The target is the ribonuclease VapC from Hyphomicrobiales.

Target sequence: MIVLDTNVISEADKPNPNAALTQWFGRQQQQELFLCGPVVMELAYGAERYLVRSGSDRYLTTLAGLQELFRGRILDFDGRSPALTGRIRALREASGHVISVQDAMIAAICIVHGATLATRNVRDFDGLDLGLVNPFEAMA

Starting nanobody, numbered sequentially along the chain: QVQLVESGGGLVQPRGSLRLSCAASGFTVEYWTMSWYRQAPGKEREMVSTIEKYGGSTNYSDSVKGRFTISRDNAKNTVYLHMNSLKPEDTAVYYCNAHLALLQPWGQGTQVTVSS

Computed backbone of the complex, before any changes:
């Protein structure tokens, strides 16, 4: 189970995606790839802002396609994840290593499900008890 | 599960016409960029035509511009390649492809043969 962060899935949808990411995706089984609620929330926010700014629903259409493609593989923000999010935020604040609410939610979902997080920003998650991979950095 | 099935190939005379179909299942063709490619014997697979997600902008290789038209029928979840003024050099296996966020499924292909 690998959860794709917003920066990973956004790059995968580009016309000419990063070469290391392309190779990494080619090694994955589709059923092992997941989204989560906070990632969908961030994509929806970006898509709605683009509609307001430009009059184009291009990214809302992309979001609809992604939700269809990942149907049954989008992890909800529920169960133990909300309280764990609060704990992660409080401990990070106390240590001087502030984490965004969105990143704390994603991390909590991954920890609760025993999932690996695929992200460009692995350092944002340092010291948390979750598996991390940076698919933008080449090689096995 | 994502699947693409091409059909409509066959033997056709020069200057003839043919319509290829690409039936998709497991995803909605409207939401994704869809392409036709072809591969002639001993040659590399080449892009023929693309229909963009959203808005349906189309693009064609120079060798087929003005002769081929890509379209889609969202109700049938199907992409078409309308081929007119066919030439012997259009002889190839034609493949449908979907650009599903780096998940790039291919169909099995359909043979088009234009008699010399």
């Amino acid at each position: 189970m690998i959860v794709l962060d917003t920066n990973v899935i956004s790059e995968a949808d580009k016309p000419n995606p990063n070469a290391a990411l392309t190779q990494w995706f080619g090694r994955q089984q589709q059923q092992e790839l997941f989204l989560c609620g906070p990632v969908v929330m961030e994509l929806a926010y970006g898509a709605e802002r683009y509609l307001v700014r430009s009059g184009s629903d291009r990214y809302l259409t992309t979001l609809a396609g992604l939700q269809e493609l990942f149907r049954g593989r989008i992890l909800d923000f529920d169960g133990r994840s909300p309280a764990l999010t609060g704990r992660i935020r409080a401990l990070r604040e106390a240590s001087g290593h502030v984490i965004s609410v969105q990143d704390a939610m994603i991390a909590a979902i991954c920890i609760v499900h025993g999932a690996t997080l695929a992200t460009r920003n692995v350092r944002d998650f340092d010291g948390l008890d979750l598996g991390l991979v940076n698919p933008f950095e080449a090689m096995a | 599960q994502v699947q693409l099935v091409e059909s409509g190939g066959g033997l056709v005379q020069p200057r003839g016409s043919l319509r290829l179909s690409c039936a998709a299942s497991g995803f909605t063709v409207e939401y994704w960029t869809m392409s036709w490619y072809r591969q002639a014997p001993g040659k590399e697979r080449e892009m023929v035509s693309t229909i963009e997600k959203y808005g349906g902008s189309t693009n064609y290789s120079d060798s087929v511009k003005g002769r081929f038209t890509i379209s889609r029928d969202n109700a049938k979840n199907t992409v078409y390649l309308h081929m007119n003024s066919l030439k012997p050099e259009d002889t190839a296996v034609y493949y449908c492809n979907a650009h599903l966020a780096l998940l790039q499924p291919w169909g099995q292909g359909t043979q088009v043969t234009v008699s010399s």

Every structure and binding effect described here is a computational prediction, not a measurement.

The first mutant changes T to S at position 28, in CDR1, and L to G at position 102, in CDR3. Its predicted affinity for the target increases. S28 keeps threonine's hydrogen bonds to the target's E68. G102 gives up leucine's packing against the target's A12, P17, L21, T22 and F25, but forms a backbone hydrogen bond with A12, while the binder's A101 gains one to D13. Glycine may let the loop settle closer, though neither change is tested alone. This mutant becomes the parent sequence.

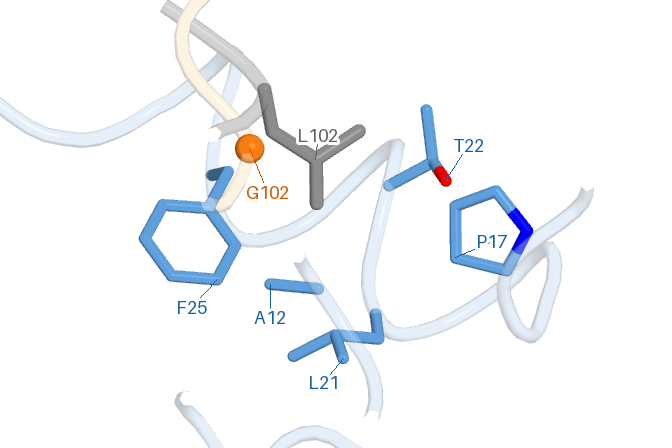
L to G at position 102, with the old side chain gray, the new residue orange and the target's A12, P17, L21, T22 and F25 blue. Each close-up shows one of several predicted models, with close polar atoms joined by dashes; only those that persist from model to model count as bonds in the text.

Next come F to M at position 27 and Y to F at position 54, in CDR2. My guess from the prediction is that they weaken binding. Both residues at 27 only graze the target's E68. Without the hydroxyl, F54 loses a hydrogen bond to the target's S56 and leaves S56, D57 and R58 for T61, which may contribute to the drop. The parent sequence stays.

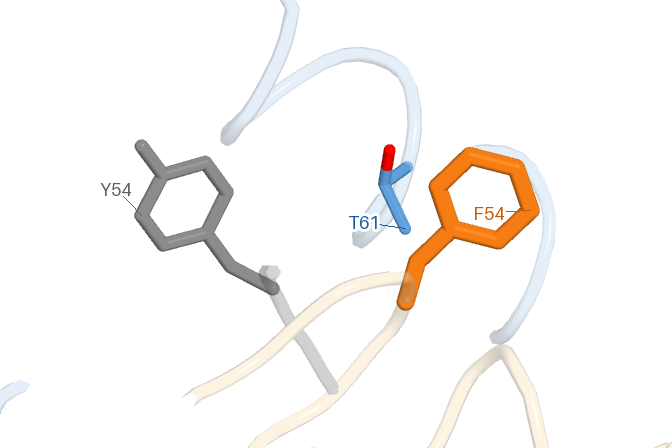
Y to F at position 54 beside the target's T61, with the old binder overlaid on the new pose.

Changing S to P at position 28 and Y to I at position 54 is predicted to hurt binding badly. No reliable bound structure emerges, so any explanation is tentative. Proline has neither a hydroxyl nor a backbone NH to offer the target's E68, and isoleucine lacks tyrosine's hydroxyl.

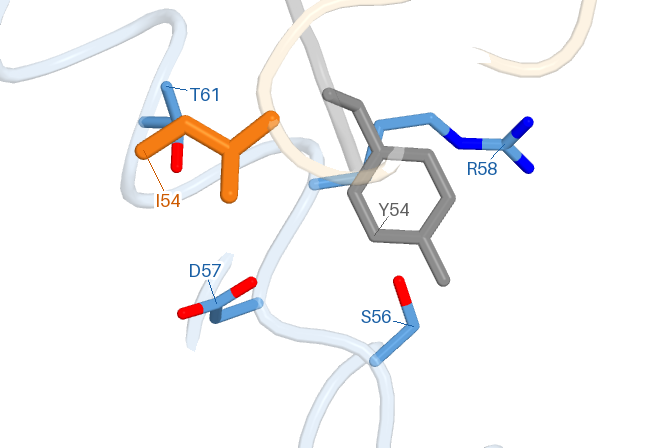
Y to I at position 54, with the target's S56, D57, R58 and T61.

After S to D at position 28 and Y to D at position 54, expected affinity stands far below that of the parent sequence. Again the model cannot place the binder with confidence. Charge repulsion is plausible, since the old residues touch the target's acidic E68 and D57, respectively.

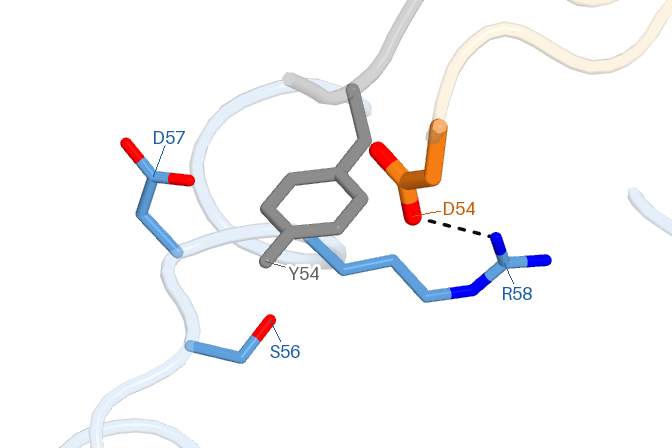
Y to D at position 54, with the target's S56, D57 and R58.

For F to Y at position 27 with W to Y at position 32, the computed call is much weaker binding. There is no trustworthy complex to inspect. W32 rests on the target's L69 in the parent sequence, and a smaller, more polar ring may cover that leucine poorly, but position 27 could also be responsible.

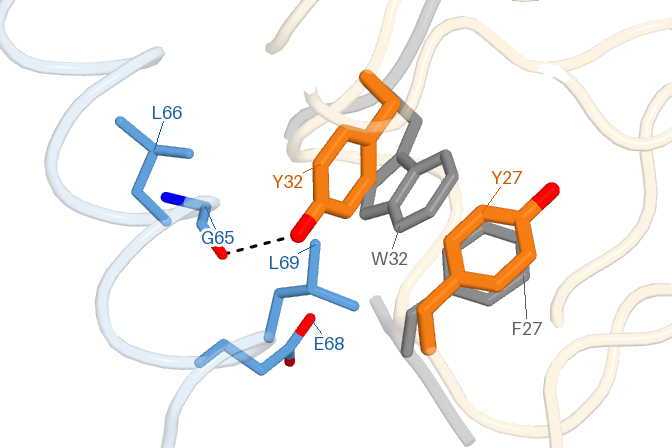
F to Y at position 27 and W to Y at position 32, with the target's G65, L66, E68 and L69.

With L to F at position 103, in CDR3, predicted affinity rises. Leucine reaches only the target's L69, whereas phenylalanine also lies against F25, Q30, L33 and F70. The larger ring appears to fill this mostly hydrophobic patch better, and here a single change earns the credit. F103 joins the parent sequence.

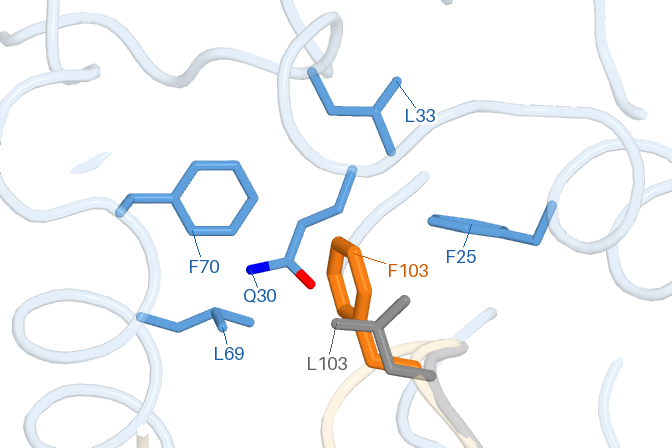
L to F at position 103, with the target's F25, Q30, L33, L69 and F70.

The next mutant has K to A at position 53 and H to R at position 99. My reading of the prediction is that binding stays about the same. Alanine drops the salt bridge to the target's D13. R99 trades histidine's contacts with the target's A12 and D13 for hydrogen bonding to the backbone of K14 and P15, and the binder's A101 and G102 lose their backbone bonds. Gains may offset losses, and the parent sequence is kept.

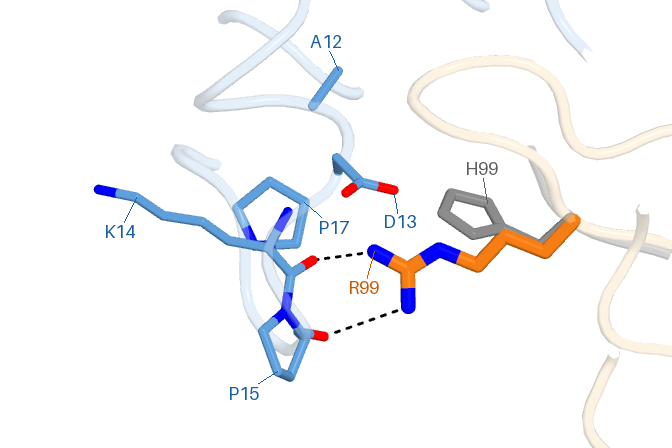
H to R at position 99, with the target's A12, D13, K14, P15 and P17.

Changing F to Q at position 27 and Q to N at position 104 hurts modelled binding severely. Neither residue at 104 makes lasting contact with the target. Q27 reaches the target's L69, but the binder's S28 loses its side-chain hydrogen bond to E68, Y31 slips off E68, and L100 leaves T62. A disturbed CDR1 may be the problem.

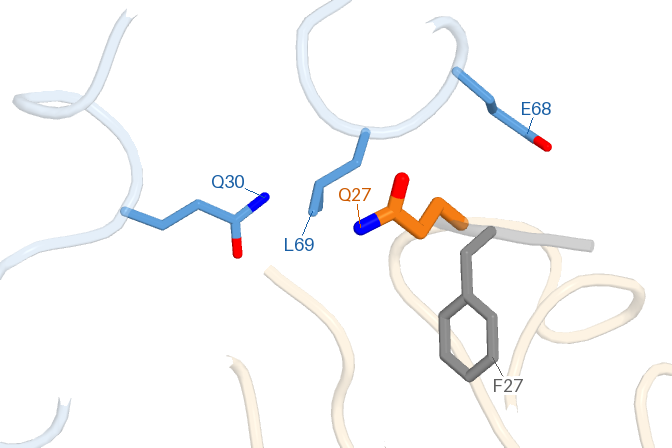
F to Q at position 27, with the target's Q30, E68 and L69.

After F to Q at position 27 and E to R at position 30, computed affinity falls below that of the parent sequence. Q27 lies against the target's E68 and L69 and hydrogen-bonds to the L69 backbone, while position 30 only brushes T61, before and after. These contacts do not explain the decline.

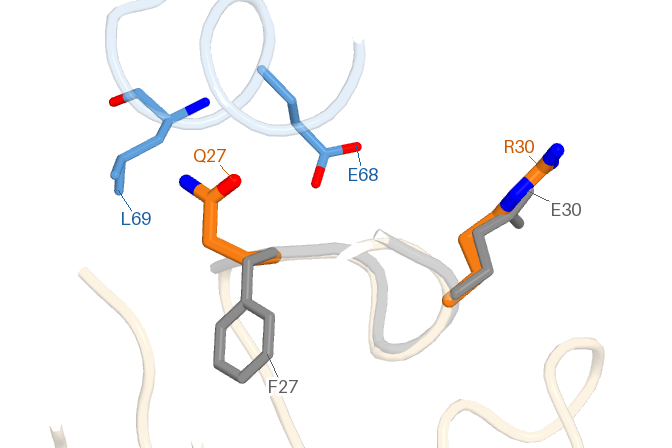
F to Q at position 27 and E to R at position 30, with the target's E68 and L69.

Pairing F to Q at position 27 with K to S at position 53 brings a forecast of greatly weakened binding. Serine cannot keep the salt bridge to the target's D13, and although Q27 bonds to the L69 backbone, the binder's S28 and Y31 again lose contacts with E68. The earlier A53 mutant held level without that bridge, so its loss may not be the main cause.

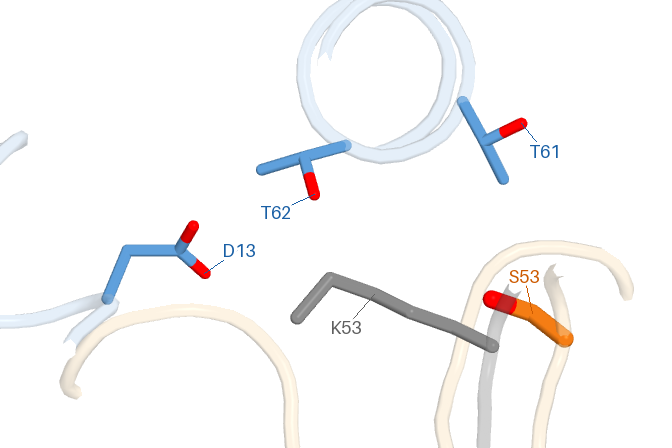
K to S at position 53, with the target's D13, T61 and T62.

The mutant with F to M at position 27 and W to E at position 32 has sharply decreased predicted affinity. Its binding arrangement is uncertain. Glutamate would put a negative charge against the target's hydrophobic L69 and near its acidic E68, likely a poor substitute for tryptophan, though the methionine may share the blame.

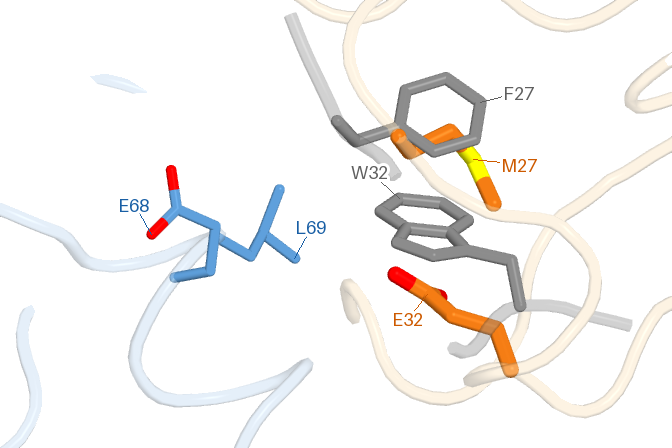
F to M at position 27 and W to E at position 32, with the target's E68 and L69.

In CDR3, the next changes are L to P at position 100 and G to Y at position 102. Going by the model, I expect them to weaken binding. The binder shifts, and position 100 moves from the target's T62, G65 and L66 to A12 and D13. Y102 nestles against the target's I9, A12, F25, L66 and L69, but the backbone bonds to A12 and D13 disappear and the binder's F103 loses F25. The new packing apparently fails to repay the rearrangement.

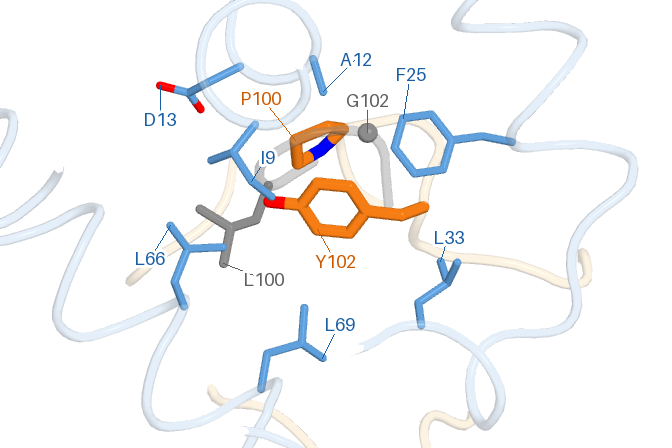
L to P at position 100 and G to Y at position 102, with the target's I9, A12, D13, F25, L66 and L69.

On its own, F to Q at position 27 is predicted to hurt binding greatly. Q27 gains packing on the target's E68 and L69 and a bond to the L69 backbone, yet S28's side-chain bond and Y31's packing against E68 both go. This change alone could account for the earlier Q27 declines. Phenylalanine hardly meets the target, so it probably matters by holding CDR1 in shape.

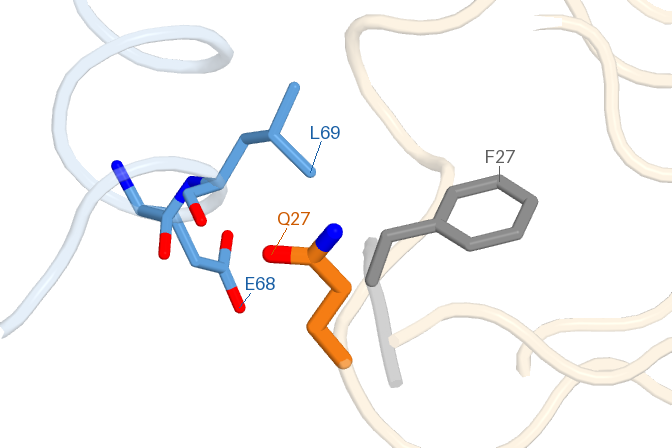
F to Q at position 27, with the target's E68 and L69.

After E to T at position 30 and Y to R at position 31, predicted affinity sits well below that of the parent sequence, a large drop. T30 has no stable target contact. R31 still lies on the target's A64 and G65 and adds a salt bridge to E68, so the contacts offer no clear cause. Perhaps a flat ring suits those small helix residues better.

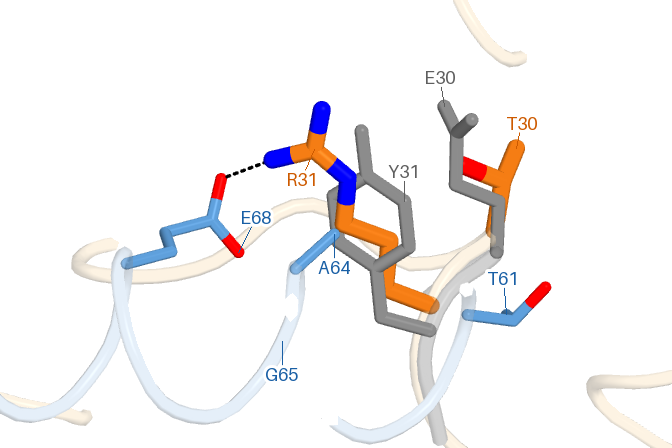
E to T at position 30 and Y to R at position 31, with the target's T61, A64, G65 and E68.

For Y to G at position 54 with H to Y at position 99, the computed verdict is improved binding. G54 gives up packing on the target's R58, and Y99 keeps histidine's hydrogen bond to the A12 backbone but leaves D13. The binder's Y31 gains the target's T61, yet K53 comes close to the like-charged R58, and A101 and G102 lose their backbone bonds. The contacts do not explain the gain, and neither change can claim it alone. Both are carried forward.

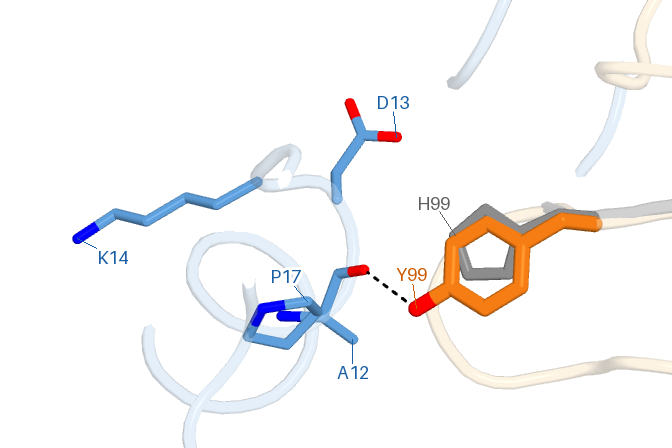
H to Y at position 99, with the target's A12, D13, K14 and P17.

That mutant is the best overall, with a confidently modelled interface and far stronger predicted binding than the start. It carries S28, G54, Y99, G102 and F103.

Final sequence: QVQLVESGGGLVQPRGSLRLSCAASGFSVEYWTMSWYRQAPGKEREMVSTIEKGGGSTNYSDSVKGRFTISRDNAKNTVYLHMNSLKPEDTAVYYCNAYLAGFQPWGQGTQVTVSS

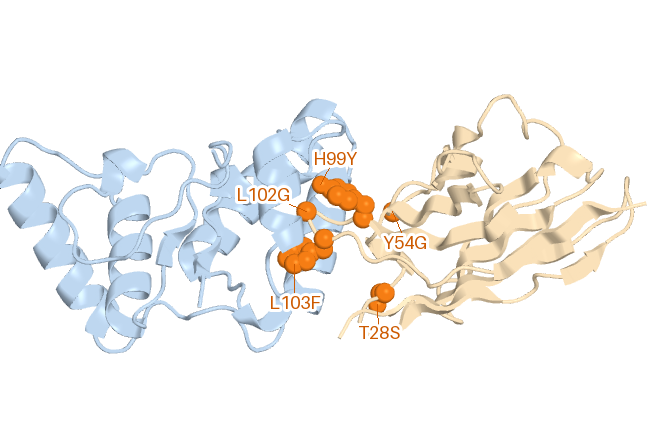
The final complex, with the target pale blue, the binder pale orange and side chains that differ from the start as orange spheres.

The predictions favor a binder that covers the target's helix from T61 to L69 and the hydrophobic patch beside it. The clearest preference is phenylalanine at binder position 103, against the target's F25, L33, L69 and F70. The best design also uses aromatic Y31 and W32 and hydrophobic L100 along that helix, a small hydroxyl at 28 for the target's E68, and a hydrogen-bond donor at 99 for the A12 backbone. Its E52 and K53 form salt bridges with the target's R58 and D13, though K53 may be replaceable. Glycines at 54 and 102 are favored, but only tested alongside other changes.

The predictions argue for keeping the binder's F27, and most clearly against glutamine there. With less certainty, because the changes came in pairs, they disfavor proline or aspartate at 28, arginine at 31, replacing W32, and proline at 100 with a bulky residue at 102.